Client: The target is a DUF1499 domain-containing protein from a Gemmatimonadota bacterium: MKGLLRGLTSNRAETDPHSPDPRLRGRTYAISFDQVWNAALALSGGQLPRWSVSSADDGGGIIRARVRARLLDNVDDVRIAVILDENGQTRVDVTSTSLLRKRDLGANARHIHRFLRALDTKLGATQALILDATREAQFSA

The starting nanobody, numbered sequentially along its chain, is: QVQLQESGGGLVQPGGSLRLSCAASGTTLSKNTMGWYRQAPGKERELVASIAPGGRTSYAESVEGRFTISRDNVKNTLYLQMNSLKPEDTAMYYCRDFDSGSWGQGTQVTVSS

Structure prediction before any mutation:
């Protein structure tokens, strides 16, 4: 659970179900692994502007992508993990790290937020399909 | 339904070149993210190259500078130009439509020293 984000004072942001920043809690979807994986891969592979995929491990559920700034010569590395959990739900966690700068001025957190919102939209995920990973009874609903 | 058919594989000497093709139907390649994967015997499939709807490309480190992904939107066909081939490039090569998750059946590339 423990990732506290340092986006405004560091070069890295990551998701954590317990994050105090709601943009950075990741996603737990009541949507099949395959649907979530295909959507994540398509978005990170360039359906999001200035994103491109550098590697994809379909068996391990890991995508590596690069995000390039529109107006600056910055490149950020994004790791997307898509995991089928023990309750049959699909967990998505994201880490974004700047390759060339020491302070990202919130860019890495914004990459994560934009990715997760786009993922919700592409999956057609309603509020009922996005679960709170911190609740022990969420799978019984 | 999405159908993907690869062709152009074969046997080639080290240092040689091949061009793979992937003819697509049931999908519009220019609107999708597309990729080439390869799988050597006993290994997992690995992403080799991808191309986004806007034309941005990306490559695995092992092939960067040697392979080029492209597409012909009129023919709805994806390509992989493979130059300076090495024995370690020997694999079954697969086309993938990232949006649908569809795979082609593959085409064999064998680089024999």

Consultant: Every structure and binding outcome here comes from computational prediction, not measurement.

Client: Does S58->V in the binder's CDR2 do anything to binding at all?

Consultant: Yes, it greatly weakens predicted binding. Binder S58 hydrogen-bonds to the backbone of V53 in a target strand. Valine cannot make that side-chain bond and adds bulk, and no reliable complex emerges.

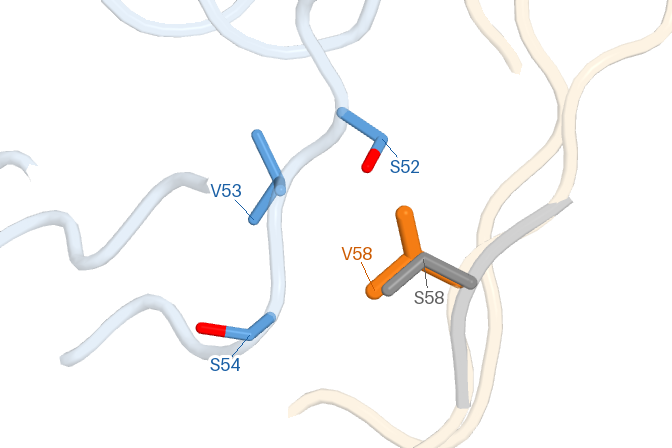
S58->V overlaid on the parent pose, with the old side chain gray, the new one orange and target S52, V53 and S54 blue. Dashes in these pictures mark polar contacts in a single prediction; the description keeps to bonds found in a majority of the models.

Client: Would the S58->G design bind better or worse than the parent sequence?

Consultant: Better, by prediction, so it becomes the parent sequence. Glycine gives up the hydrogen bond and only grazes target S52 and V53, while binder R56 gains packing against target R50 and W51. Removing the side chain may let CDR2 settle closer.

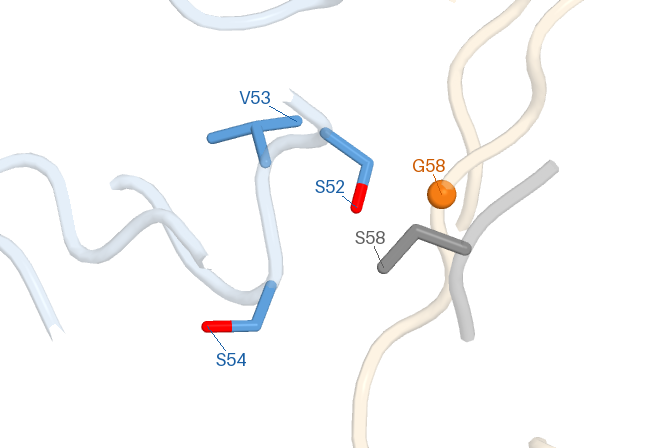
S58->G beside target S52, V53 and S54.

Client: Would R96->M, in CDR3, outcompete the parent sequence?

Consultant: No, it is expected to lose badly. Binder R96 hydrogen-bonds to target N38 and forms a salt bridge with target D58. Uncharged methionine replaces neither interaction, which probably explains why the design finds no dependable placement.

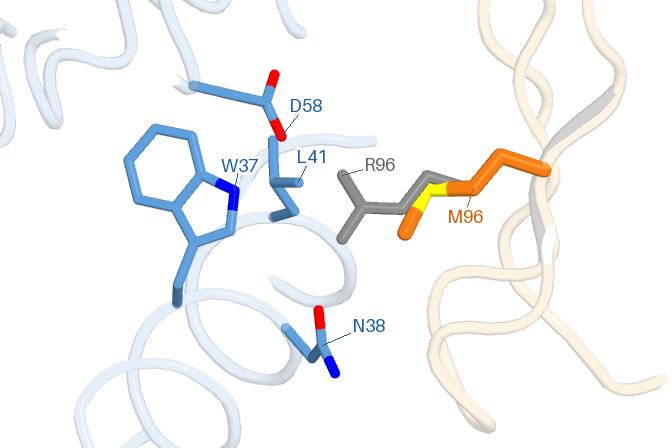
R96->M overlaid on the parent pose, near target W37, N38, L41 and D58.

Client: What consequence does G58->M have for binding?

Consultant: Modelled binding becomes much weaker. Glycine's light contact with target S52 and V53 gives way to an uncertain complex, suggesting there is no room for a long side chain.

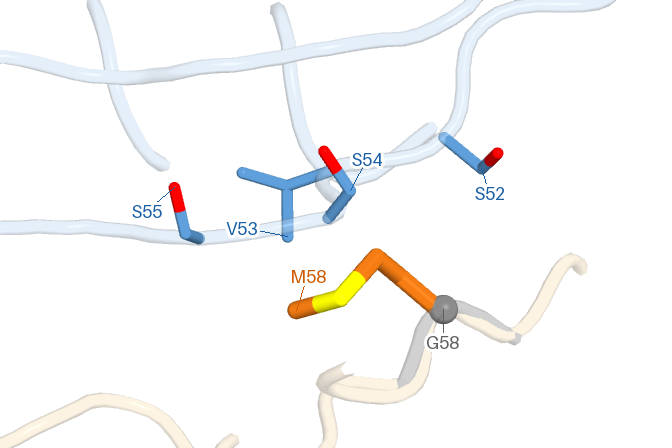
G58->M overlaid on the parent pose, along target S52 to S55.

Client: Does the G58->L design lose or gain affinity?

Consultant: It loses a great deal of predicted affinity. With leucine in place of the glycine beside target S52 and V53, no convincing pose forms. Hydrophobic bulk seems to obstruct this spot.

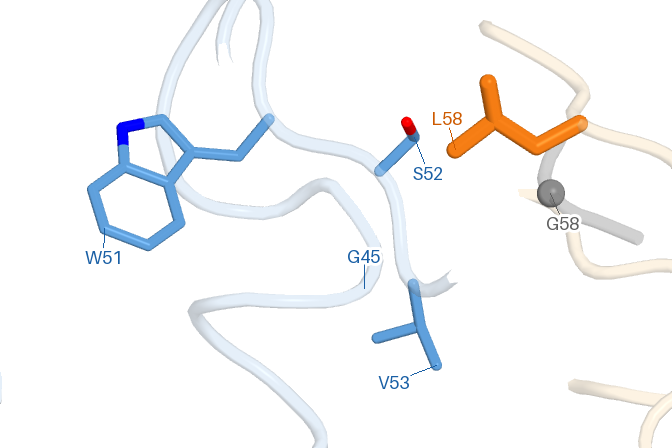
G58->L with target G45, W51, S52 and V53.

Client: Would A52->G, in CDR2, be a gain or a loss?

Consultant: A predicted gain, and the edit is carried forward. Alanine rests against target G46, whereas glycine just brushes G45 and G46. Binder T33 loses a hydrogen bond to target Q47, so the contacts alone don't explain the improvement.

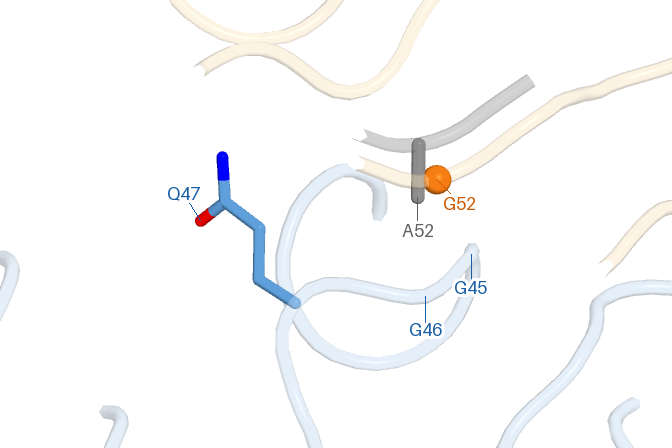
A52->G beside target G45, G46 and Q47.

Client: Does T28->I, in CDR1, do anything to binding?

Consultant: Not really, it is predicted to be neutral, and the parent sequence stays. Neither residue keeps steady contact with the target. Binder T33 regains its hydrogen bond to target Q47, with no evident benefit.

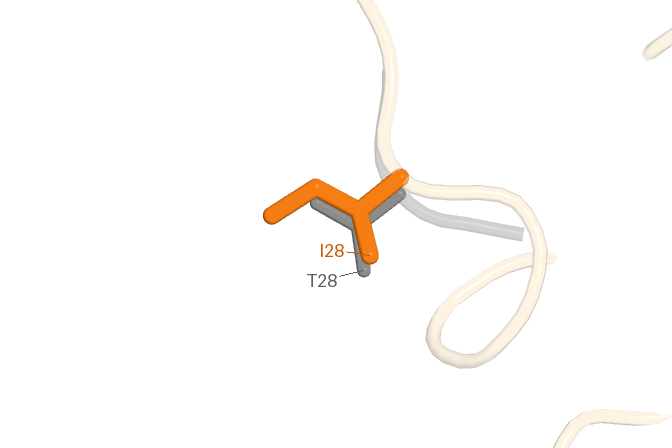
T28->I, with no target residue close enough to draw.

Client: Would a design with G54->F and Y59->F, both in CDR2, bind better or worse?

Consultant: Far worse, in the prediction. In the parent sequence, G54 has no stable target contact and Y59 only skims target V53 and S54. The new design cannot be placed reliably, and either the added ring or the lost hydroxyl could be responsible.

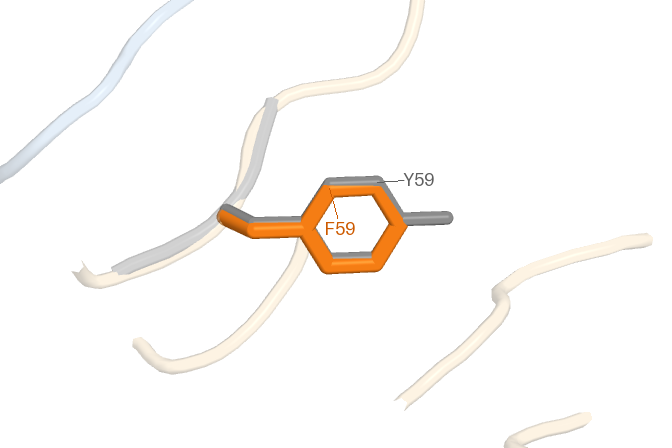
Y59->F overlaid on the parent pose, with no target residue close enough to draw.

Client: Would G58->S outcompete the parent sequence?

Consultant: No, it is predicted to lose by a wide margin. Serine restores the hydrogen bond to the backbone of target V53, which glycine merely brushes. That bond seems worth less than the close approach or backbone freedom glycine allows.

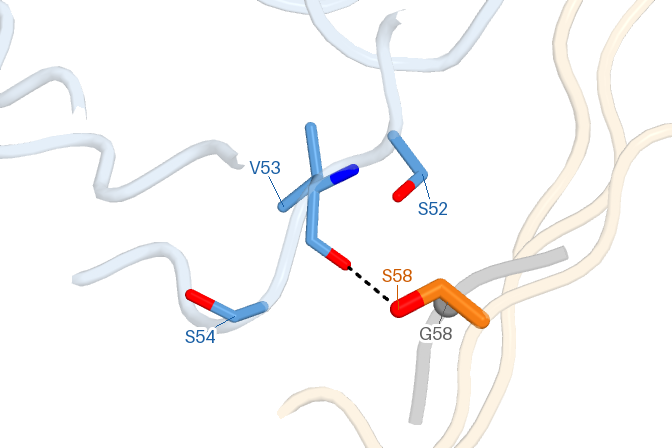
G58->S beside target S52, V53 and S54.

Client: What does P53->V, in CDR2, do to binding?

Consultant: Computed binding becomes much weaker. Proline lies against target loop residues G46 and Q47, and valine yields no trustworthy pose. The ring may both fit this surface and hold CDR2 in shape.

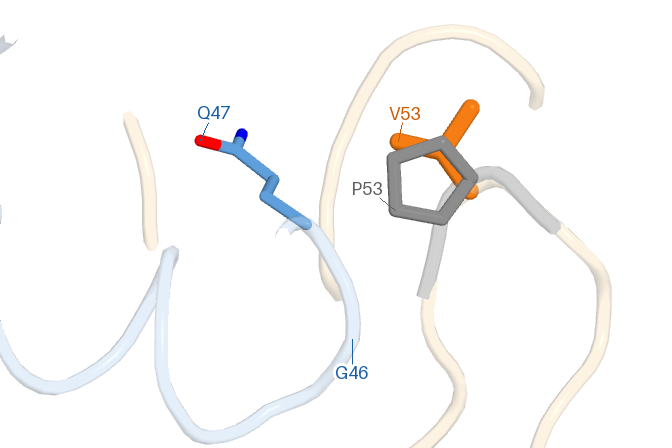
P53->V beside target G46 and Q47.

Client: Does G58->Q lose or gain affinity relative to the parent sequence?

Consultant: Predicted affinity falls steeply. Where glycine sits lightly against target S52 and V53, glutamine leaves the complex unresolved. A polar side chain apparently fits no better than a hydrophobic one.

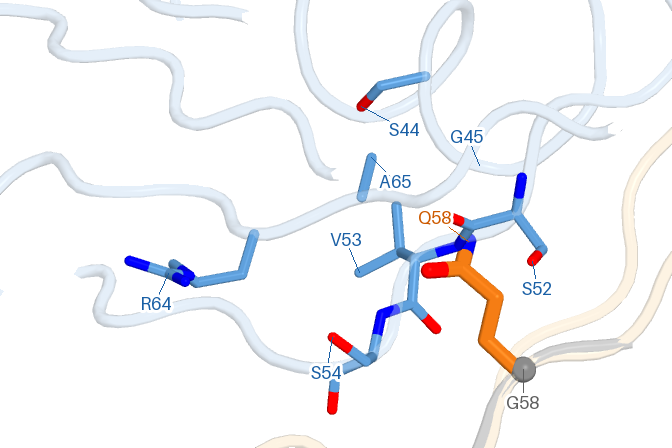
G58->Q overlaid on the parent pose, near target residues including G45, S52, V53 and R64.

Client: Would P53->Y together with F98->D be a gain or a loss?

Consultant: A large predicted loss. Binder P53 contacts target G46 and Q47, and F98 in CDR3 covers L41 and A42 on a target helix. With both replaced, no credible pose remains. Aspartate should suit that hydrophobic patch poorly, but the two effects can't be separated.

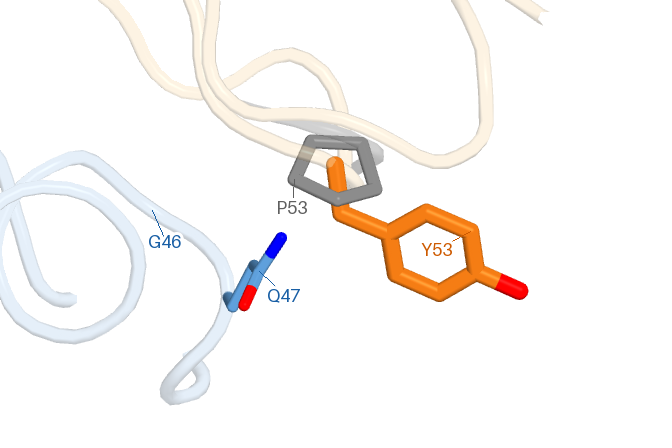
P53->Y overlaid on the parent pose, beside target G46 and Q47.

Client: Does G101->N, in CDR3, affect binding at all?

Consultant: Yes, it sharply weakens modelled binding. Asparagine presses against target N38, which glycine hardly reaches, while binder framework residue Y37 loses its packing against target D58. The added side chain may nudge the binder out of position.

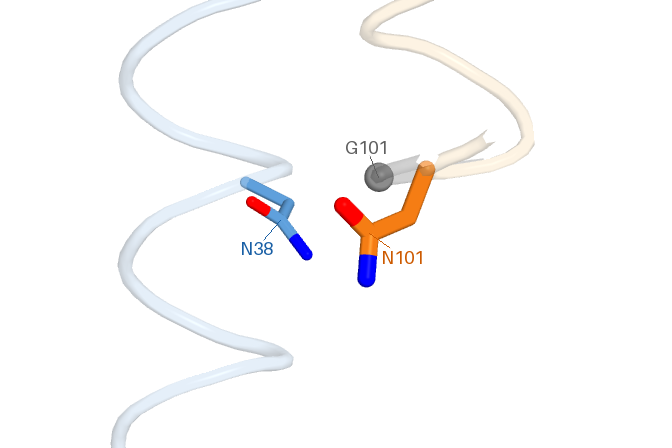
G101->N beside target N38.

Client: Would G52->S with G58->S bind better or worse than the parent sequence?

Consultant: Much worse, by prediction. Binder G52 lightly touches target G45 and G46, as binder G58 does target S52 and V53. With two serines, the placement is uncertain. G58->S is already very harmful alone, so the effect of G52->S remains unknown.

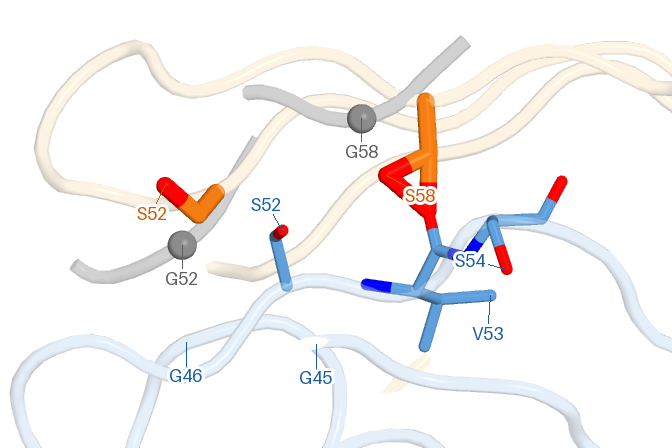
G52->S and G58->S with target G45, G46, S52, V53 and S54.

Client: Would the G58->A design outcompete the parent sequence?

Consultant: No, it is expected to fall far behind. Adding just a methyl group beside target S52 and V53 leaves no reliable complex. This points to very tight space, or a backbone shape that needs glycine.

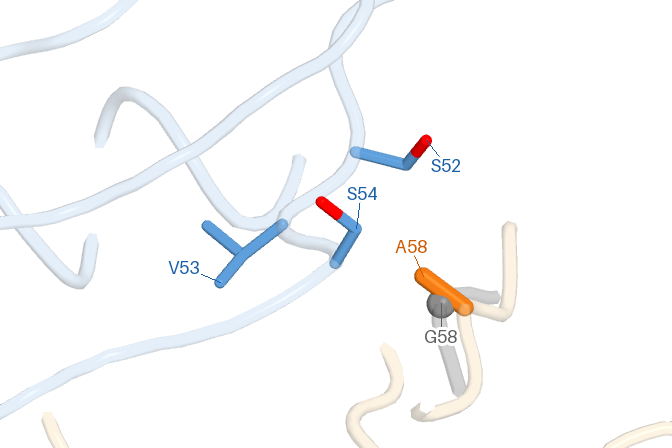
G58->A beside target S52, V53 and S54.

Client: What consequence do T33->V in CDR1 and G54->E in CDR2 have together?

Consultant: Predicted binding becomes stronger, and both edits enter the parent sequence. Valine loses threonine's hydrogen bond to the backbone of target A42, but keeps the packing against A42 and G45 and extends it to G46 and Q47. Glutamate, where glycine had no lasting contact, rests on target P49 and hydrogen-bonds to the backbone of target R50.

This wider coverage of the target loop seems to outweigh the packing lost between binder Y37 and target D58, and between binder P53 and target Q47. Neither edit can take the credit alone.

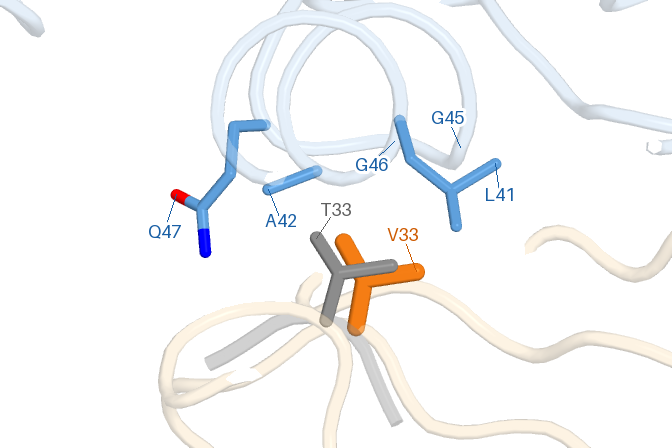
T33->V with target L41, A42, G45, G46 and Q47.

Client: Does D99->W, in CDR3, lose or gain affinity?

Consultant: It loses predicted affinity heavily. Aspartate hydrogen-bonds to target Q47, whereas tryptophan leans on target A39 and K122. A small acidic group probably suits this spot near a lysine better than a bulky ring does.

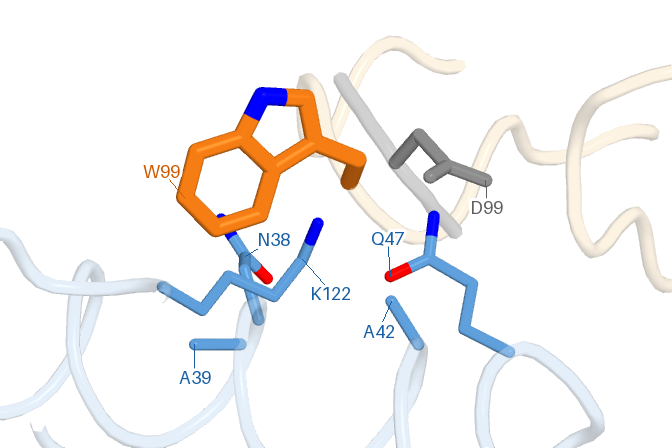
D99->W with target N38, A39, A42, Q47 and K122.

Client: Would S50->Y with Y59->N, both in CDR2, be a gain or a loss?

Consultant: A large loss in computed binding. Binder S50 hydrogen-bonds to the backbone of target V53, and binder Y59 grazes target V53 and S54. The edited design has no convincing pose. Tyrosine at 50 may crowd the strand, though either edit could be at fault.

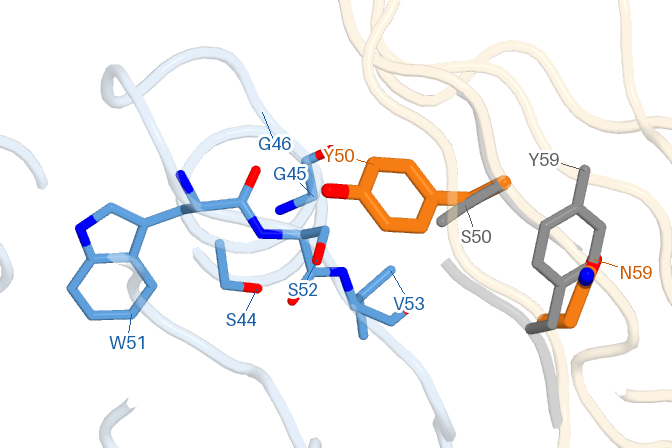
S50->Y and Y59->N overlaid on the parent pose, near target S44 to G46 and W51 to V53.

Client: Which design is best overall?

Consultant: The one carrying T33->V, A52->G, G54->E and S58->G. Its modelled interface is confident, and it is predicted to bind far better than the start: QVQLQESGGGLVQPGGSLRLSCAASGTTLSKNVMGWYRQAPGKERELVASIGPEGRTGYAESVEGRFTISRDNVKNTLYLQMNSLKPEDTAMYYCRDFDSGSWGQGTQVTVSS

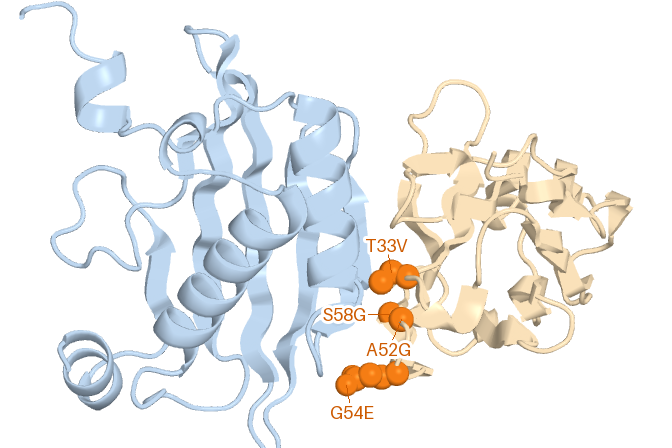
The final complex, with the target pale blue, the binder pale orange and side chains that differ from the start as orange spheres.

Client: What does this target want from a binder?

Consultant: The predictions favor a CDR2 with small residues where it meets the target's G45 and G46 and its strand around V53. That means glycine at binder 52 and especially 58, with proline at 53 and the small S50 bonding to the strand's backbone. They also favor binder V33 and E54 as a pair, giving compact hydrophobic packing at the helix end and a polar reach to the backbone of target R50.

In CDR3, they favor positively charged R96 for target N38 and D58, and acidic D99 for target Q47. Aromatic F98 covers target L41 and A42, though it is never edited alone. In the unedited framework, Y37 hydrogen-bonds to target D58 and L47 lies against the target strand.

The predictions argue against a side chain at binder 58, even one that makes a hydrogen bond. They also disfavor replacing P53, adding bulk at G101, and trading the charges of R96 or D99 for hydrophobic groups.